# Reading a two-helix interface, one step at a time

Our target is photosystem I P700 chlorophyll a apoprotein A2 from Actinomyces, or possibly one domain of it.

Target sequence: MAAATKSATAEPTTIVKQPASAGPGNPRVVQPVDRVVTPVSRSSSSDSAVTYSSDGQTTVASLSGDVTFDVDSATLTDRAKQVLDEIVTRWNGKPPATVTVVGHTDSVADDAYNQTLSEQRAKAVADYLTSKVASLNVQSSGKGESEPVASETNPDGSVNEAGKAANRHVDVRWG

Starting binder, 80 residues: DIFLEMIHSTLLKEYIALLKEAAKNGEFTKDNVDNIFLYIMGKAIHLVKDDYSQAEAKKFLKKLSRSFAIEVEKMAKKVQ

Computed backbone of the complex, before any changes:
Amino acid sequence: MAAATKSATAEPTTIVKQPASAGPGNPRVVQPVDRVVTPVSRSSSSDSAVTYSSDGQTTVASLSGDVTFDVDSATLTDRAKQVLDEIVTRWNGKPPATVTVVGHTDSVADDAYNQTLSEQRAKAVADYLTSKVASLNVQSSGKGESEPVASETNPDGSVNEAGKAANRHVDVRWG
Amino acid sequence: DIFLEMIHSTLLKEYIALLKEAAKNGEFTKDNVDNIFLYIMGKAIHLVKDDYSQAEAKKFLKKLSRSFAIEVEKMAKKVQ
Repeated sequence: MAAATKSATAEPTTIVKQPASAGPGNPRVVQPVDRVVTPVSRSSSSDSAVTYSSDGQTTVASLSGDVTFDVDSATLTDRAKQVLDEIVTRWNGKPPATVTVVGHTDSVADDAYNQTLSEQRAKAVADYLTSKVASLNVQSSGKGESEPVASETNPDGSVNEAGKAANRHVDVRWG
Repeated sequence: DIFLEMIHSTLLKEYIALLKEAAKNGEFTKDNVDNIFLYIMGKAIHLVKDDYSQAEAKKFLKKLSRSFAIEVEKMAKKVQ
């Protein structure tokens, strides 16, 4: 399927407009994961299945959990396979030495379930990439609900479904 | 809550049966045990998602997961 890919660069150099917000004046331990890169570019597919962020050296493909997997499952959808095929194509025959895959959930189920689900989801993605590039060194892990990227509760206490959706994702990183 | 206790008992029995079958068939592996866990917990989530608050459902699911962990540990000792 020719992906309807939109390139939406939020800011080529996000820090240029807000250097103070990138400053170390208030040290916050942002967990993750070194996936906090200074973006040089960012683009998303038109269906929001994947968002690529890159600083020219490291690239992170953040895959929507809702698009990538069937509900409460680690089974890859056809759309997920298309996205992963696009990632392999992006390597243009020069795959990275190592790919890191990390799964994440929202906080709805319990921590043990979420940990296992995120691990199996990351493994499914890793296995698919290895099936396409047999020499690829792919390391996968799950973080369950422990590393949210968004609040799941609105300030008024109601459910923030967009926040839950953002927390349901898999990050594929290389470079 | 009597309904939650019935769900717990029913799903625990099913979980144990699936673990026994995996062990009998030489399939007591991390991946297969994880898939059994996800399968049964998925049923539990479906049964409680619409009738309980998120906090109540999460508390129940945690109790169920702990019961499942005990049974996996018991089975792991038997197949060593």

Every structure and every binding outcome I describe is computed, not measured, so please hear them all as predictions and not as laboratory results.

## The middle of helix 2 and the K58 corner

Step 1 starts from the starting design, which is the current lead. It makes four changes: D34L, F37L and L38Q on the binder's helix 2, and K58E on its helix 3. The result is expected to be a far weaker binder, so the lead stays. In the lead, F37 and L38 pack around the target's Y113 and T116, D34 hydrogen-bonds to Q120, and K58 forms a salt bridge with E145. In the variant the binder sits elsewhere: L37 only grazes V16, Q38 rests on Q18 and P19, and positions 34 and 58 hold nothing steadily. One likely factor is K58E, which would set a negative charge against the target's negative E145.

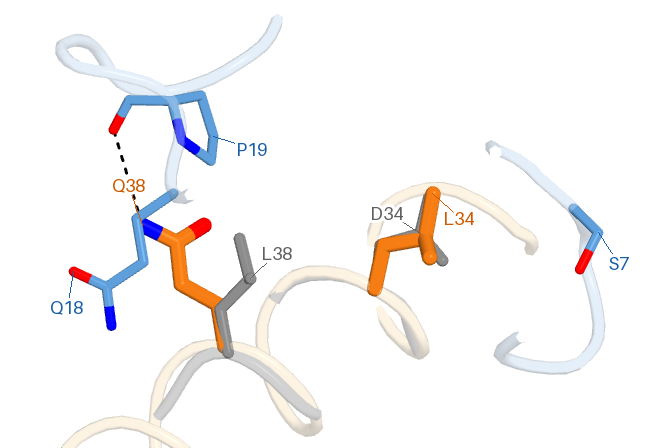
L38Q and D34L near target residues S7, Q18 and P19, with the old side chains gray, the new ones orange and the target blue; the old binder is laid onto the new pose. These views use one predicted model apiece and draw its polar contacts as dashes; the text counts only contacts that most of the models share.

Step 2 returns to the same lead and tries D31S and M41F on helix 2 with K58Y and K62N on helix 3. This too is expected to be a far weaker binder, and nothing is carried forward. Before the changes, D31 pairs with the target's K123 and bonds to Q120, M41 packs on Y113, and K62 pairs with D111. Afterwards the binder shifts to another site and none of the four new side chains keeps a steady contact. Tyrosine and asparagine carry no positive charge, so the loss of attraction to E145 and D111 probably contributes.

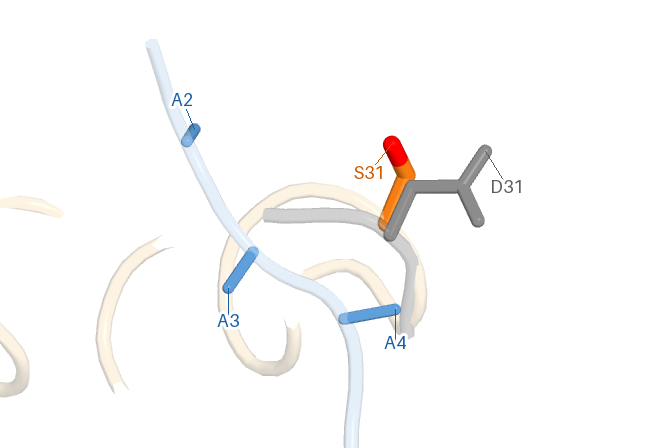
D31S near target residues A2, A3 and A4, with the old binder laid onto the new pose.

Step 3 combines F37M and M41L, one helical turn apart on helix 2, with K62E on helix 3. We keep the current lead, because the variant is expected to bind far more weakly. The lead has F37 against A112, Y113 and T116, and M41 against Y113. For the variant, the model finds no position it can trust, so no new contacts can be read. K62E is a plausible culprit, since it would turn a salt bridge with D111 into a meeting of like charges, but the three changes come together.

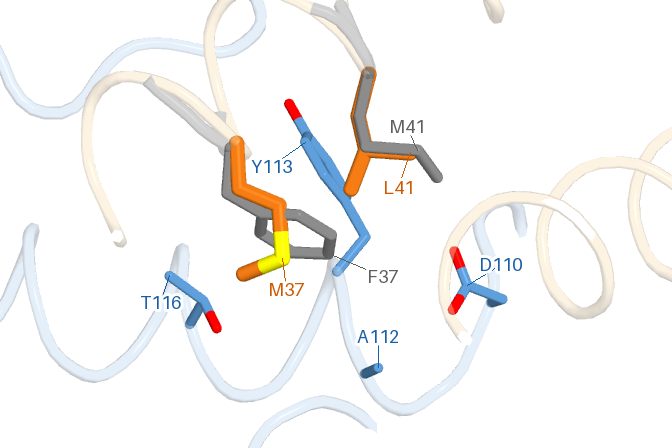
F37M and M41L near target residues D110, A112, Y113 and T116, with the variant laid onto the earlier design's pose.

Step 4 works on three lysines: K30E at the start of helix 2, and K58H and K62R on helix 3. The outcome is a predicted binder far weaker than the lead, which remains in place. In the lead, K30 pairs with E119, K58 reaches the backbone of S107 and A109 as well as E145, and K62 pairs with D111. The model cannot place the variant reliably. K30E would bring two negative charges together at E119, which may hurt. K62R keeps its positive charge, so charge alone does not condemn that change.

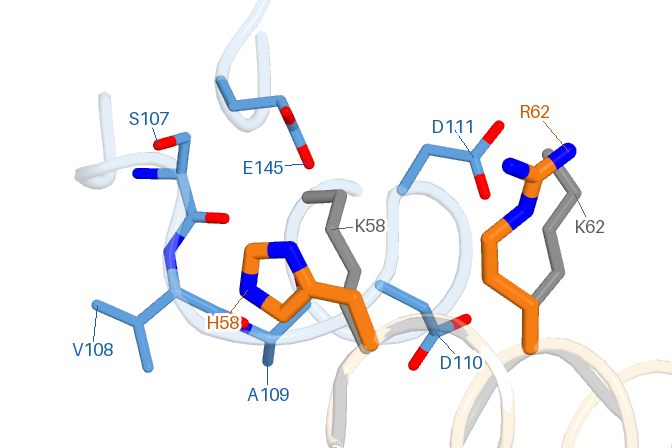
K58H and K62R near target residues S107, V108, A109, D110, D111 and E145, with the variant laid onto the earlier design's pose.

Step 5 makes F37I and L38K on helix 2, plus K58D and K62T on helix 3. Again a far weaker binder is expected, and the lead is unchanged. The binder lands in a different place, where none of the four new residues touches the target steadily. In the lead, L38 nestles against Y113, T116, L117 and Q120. A charged lysine probably suits that largely greasy contact poorly, although the other three changes may matter just as much.

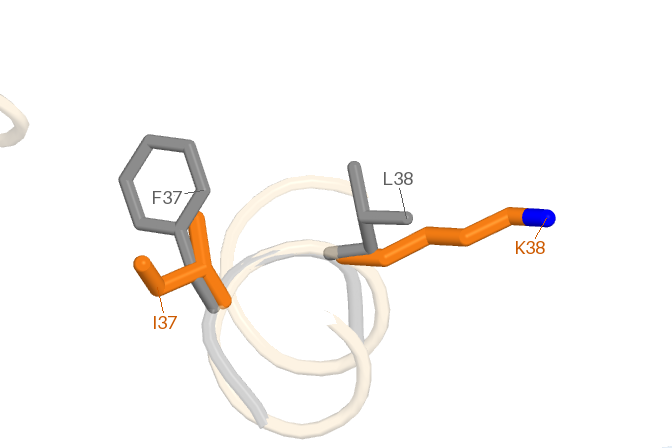
L38K and F37I, with the old binder laid onto the new pose and no target residue close enough to be drawn.

Step 6 pairs F37E and L38R on helix 2 with L61V on helix 3. It is expected to be a much weaker binder than the current lead, so we go back once more. L61 normally packs on A109 and D110, alongside the helix 2 contacts we have met. All of these vanish as the binder moves away. The likeliest burden is charge: glutamate at 37 would replace an aromatic ring that lies against A112 and Y113.

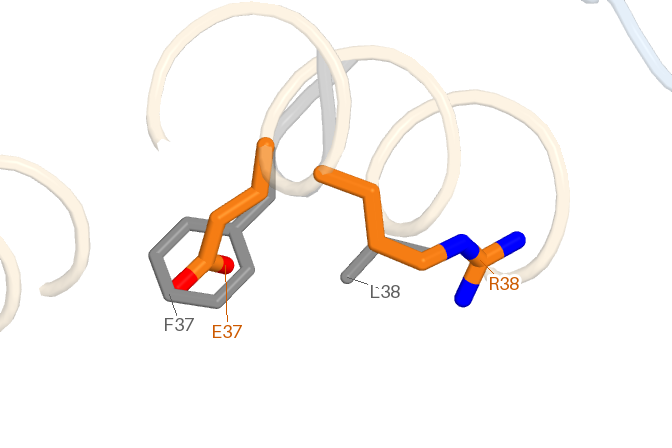
L38R and F37E, with the old binder laid onto the new pose and no target residue close enough to be drawn.

Step 7 brings F37G and L38M on helix 2, and K62E on helix 3. The design is predicted to bind far more weakly, and the lead survives. It too drifts to another site, where M38 just brushes A22 and the other two positions are idle. Glycine has no side chain to fill the space F37 occupies, which may explain part of the loss. K62E came along as well, so we cannot divide the blame.

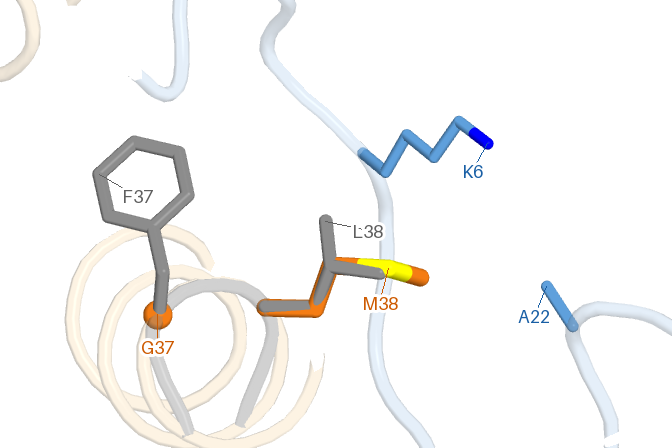
L38M and F37G near target residues K6 and A22, with the old binder laid onto the new pose.

## Q54 and the greasy face of helix 2

Step 8 changes T29D in the loop before helix 2, H46K on helix 2, and Q54K and M75I on helix 3. This is expected to be a far weaker binder; the lead stands. Only Q54 touches the target in the lead, packing on V108 and hydrogen-bonding to K164. The variant has no dependable placement. Q54K would point one positive charge at another, K164, and that is a reasonable suspect.

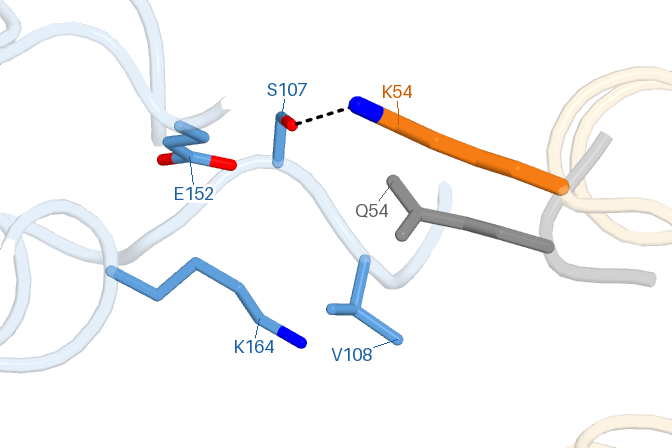
Q54K near target residues S107, V108, E152 and K164.

Step 9 stays on helix 2 with F37W, M41Y and I45A. Compared with the lead, the variant is expected to be a far weaker binder, so all three changes are dropped. In the lead these side chains line up along the target's helix, each of them packing on Y113. The model offers no trustworthy position for the new version. I45A leaves a much smaller side chain to cover Y113, perhaps weakening the row, but the two larger aromatics arrive at the same time.

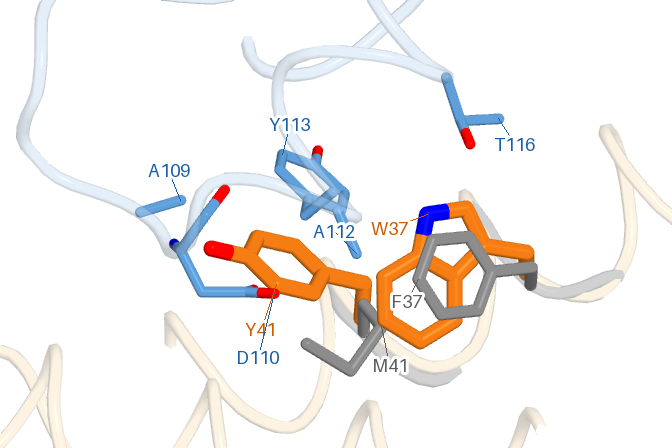
F37W and M41Y near target residues A109, D110, A112, Y113 and T116, with the variant laid onto the earlier design's pose.

Step 10 tests D34H and L38V on helix 2 with K58P and S65T on helix 3. A far weaker binder is predicted, and we keep the lead. S65 hydrogen-bonds to D110 in the lead; here that contact goes, along with those of D34, L38 and K58, as the binder relocates. Proline has no charge with which to answer E145, so K58P probably costs something.

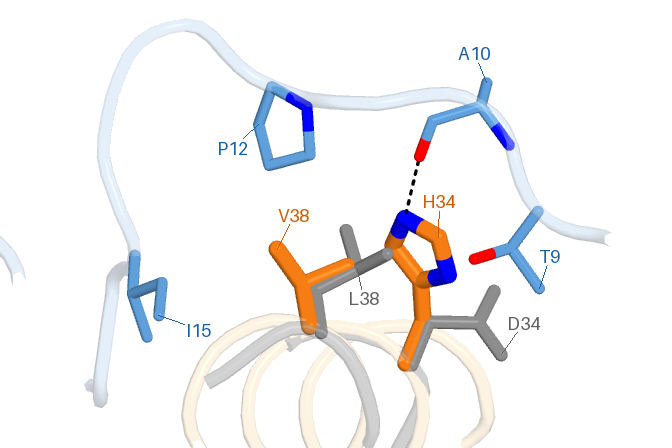
L38V and D34H near target residues T9, A10, P12 and I15, with the old binder laid onto the new pose.

## Position 42 and its neighbours

Step 11 makes Y39E and G42R on helix 2, and A76E and K78A on helix 3. It is expected to be a far weaker binder, so the lead holds. Yet R42 gains something: it packs on the target's D72 and hydrogen-bonds to its backbone, where G42 merely skims Y113. N35 also picks up a hydrogen bond to Q120, while D31 loses its contacts with Q120 and K123. Positions 39, 76 and 78 touch nothing before or after. These contacts do not explain so large a drop.

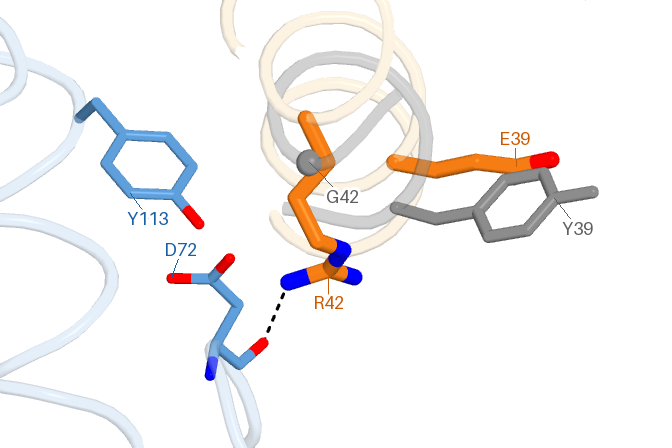
G42R and Y39E near target residues D72 and Y113.

Step 12 takes D34N, N35F and Y39F on helix 2, with K78A near the end of helix 3. The prediction is a far weaker binder, and nothing carries forward. D34 packs on T116 and Q120 in the lead but sits near the like-charged E119, and N35 only skims Q120. With no reliable placement for the variant, the contacts cannot tell us why it fails.

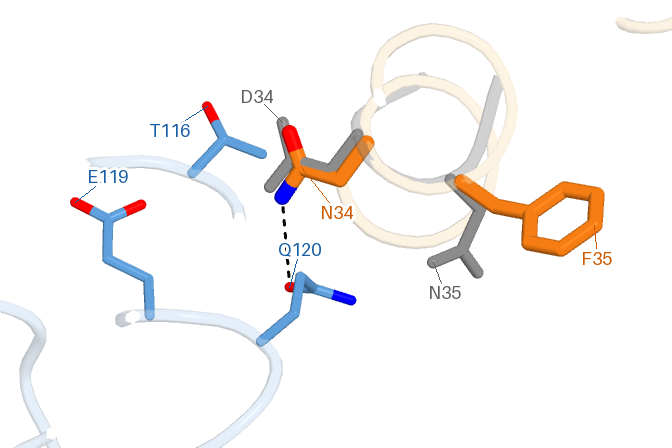
D34N and N35F near target residues T116, E119 and Q120.

Step 13 makes I2L on helix 1, and N35L and G42R on helix 2. This one is expected to be a stronger binder than the starting design, and it becomes the current lead, with all three changes carried forward. L35 now packs on Q120, R42 packs on D72, and K58 adds a contact with A109. Position 2 touches nothing either way. Arginine's positive charge suits the negative D72, a probable help, though the step does not separate the three changes.

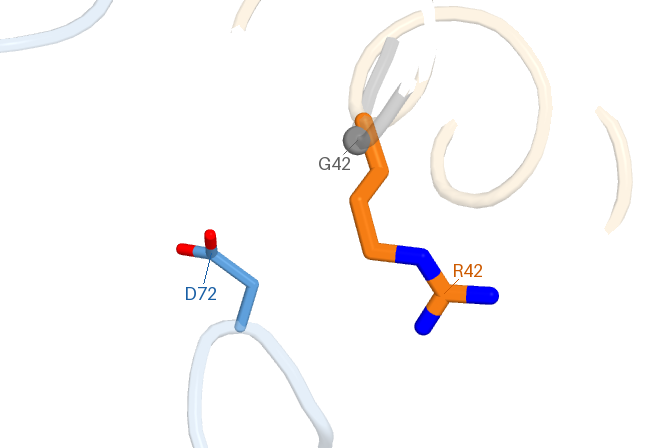
G42R near target residue D72.

## The polar positions of both helices

Step 14, built on this new lead, tries D34N on helix 2 with K58R and S65N on helix 3. It is expected to be a far weaker binder, so the step 13 design stays. The model cannot settle where the variant sits. All three changes look mild, and K58R even keeps the positive charge facing E145, so the known contacts leave the size of this loss unexplained.

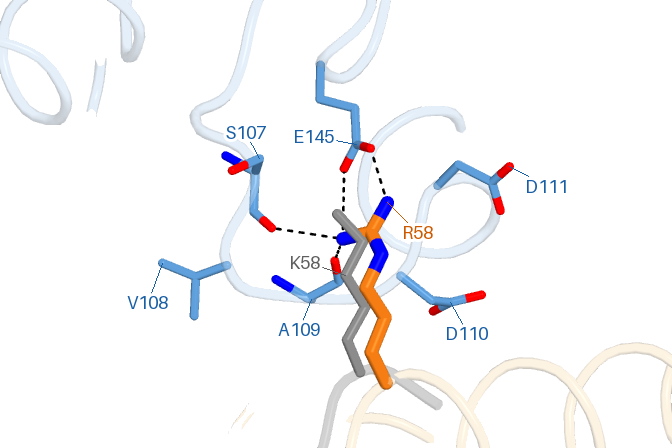
K58R near target residues S107, V108, A109, D110, D111 and E145.

Step 15 changes D31N, D34T, L35A and H46L, all on helix 2. The variant is predicted to bind far more weakly than the lead, which we retain. T34 still packs on Q120 but loses T116, while N31 and A35 hold nothing steady. Elsewhere, K30 loses E119, and K58 no longer packs on A109 and D110. Alanine is probably too small to replace leucine's contact with Q120, one possible part of the story.

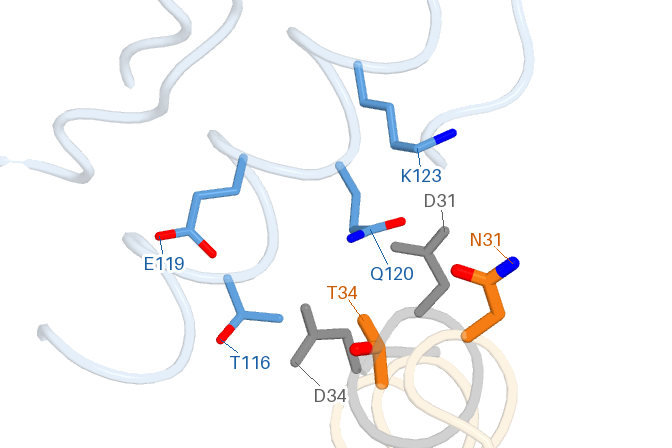
D34T and D31N near target residues T116, E119, Q120 and K123.

Step 16 introduces D31G, M41F and R42M on helix 2, and K62P on helix 3. Once more we expect a far weaker binder and keep the lead. The model gives no dependable position, so only the old contacts guide us. R42M gives up the positive charge beside D72, which may contribute, but three other changes share the outcome.

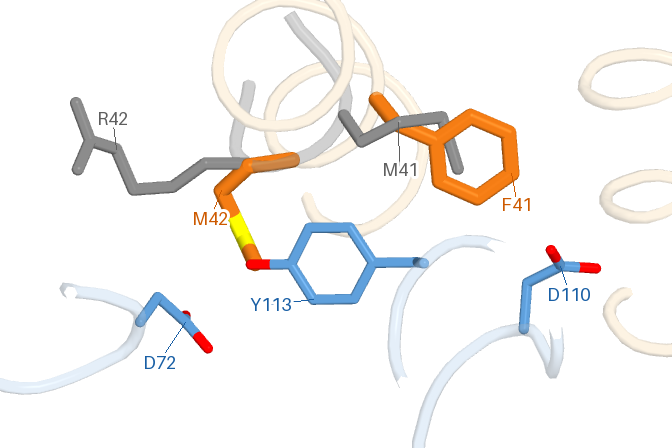
R42M and M41F near target residues D72, D110 and Y113.

Step 17 has K30F and D31T at the start of helix 2, and Q54N and S65N on helix 3. It is expected to be a far weaker binder, leaving the lead untouched. Again no placement is reliable. Phenylalanine cannot offer E119 the positive charge that K30 does, a likely cost among several possible ones.

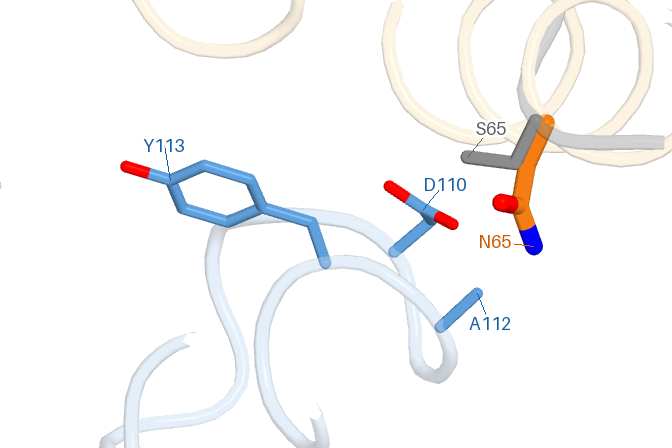
S65N near target residues D110, A112 and Y113, with the variant laid onto the earlier design's pose.

Step 18 combines K13P on helix 1, D31N on helix 2, and F68L and K78A on helix 3. This is expected to be a stronger binder than the step 13 design, and all four changes join the lead. N31 keeps the hydrogen bond to Q120 but gives up the salt bridge with K123. The other three positions touch nothing before or after. So the contacts do not explain the gain; they only suggest that this salt bridge is dispensable here.

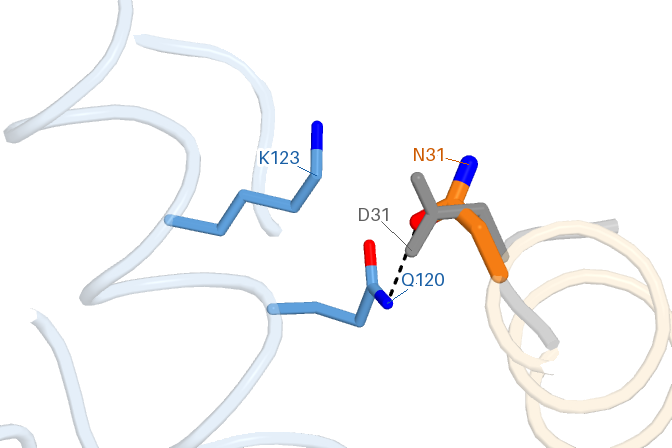
D31N near target residues Q120 and K123.

The step 18 design is the overall best, and is expected to be a much stronger binder than the starting one.

Final binder: DLFLEMIHSTLLPEYIALLKEAAKNGEFTKNNVDLIFLYIMRKAIHLVKDDYSQAEAKKFLKKLSRSLAIEVEKMAKAVQ

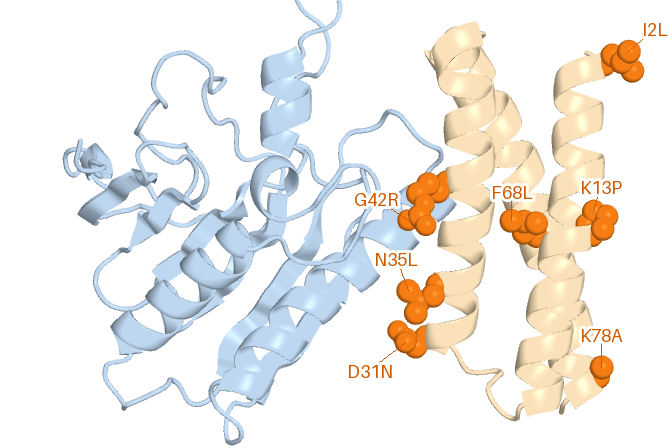
The whole final complex, target pale blue and binder pale orange, with the side chains that differ from the start as orange spheres.

## What this target wants from a binder

The predictions favor a greasy stripe on helix 2: F37, L38, M41 and I45, packed around the target's Y113, with A112, T116 and L117 close by. Every replacement tried there, whether smaller, larger or charged, falls in a far weaker design, but always in company, so the exact fit of each residue remains untested.

Around the stripe, they favor positive charge facing the target's acids: K30 toward E119, K58 toward E145, K62 toward D111 and R42 toward D72. Negative side chains at 30, 58 and 62 look best avoided. Charge may not be enough, since the designs carrying K58R and K62R also fail in the model. R42 appears in one losing step as well as the winning one, so it helps only in the right company.

Leucine at 35 and asparagine at 31 both serve Q120 in the best design, although N31 also appears in a losing one. Keeping D34, Q54 and S65 is the cautious choice: every design that changes them is predicted far weaker, but none changes them alone.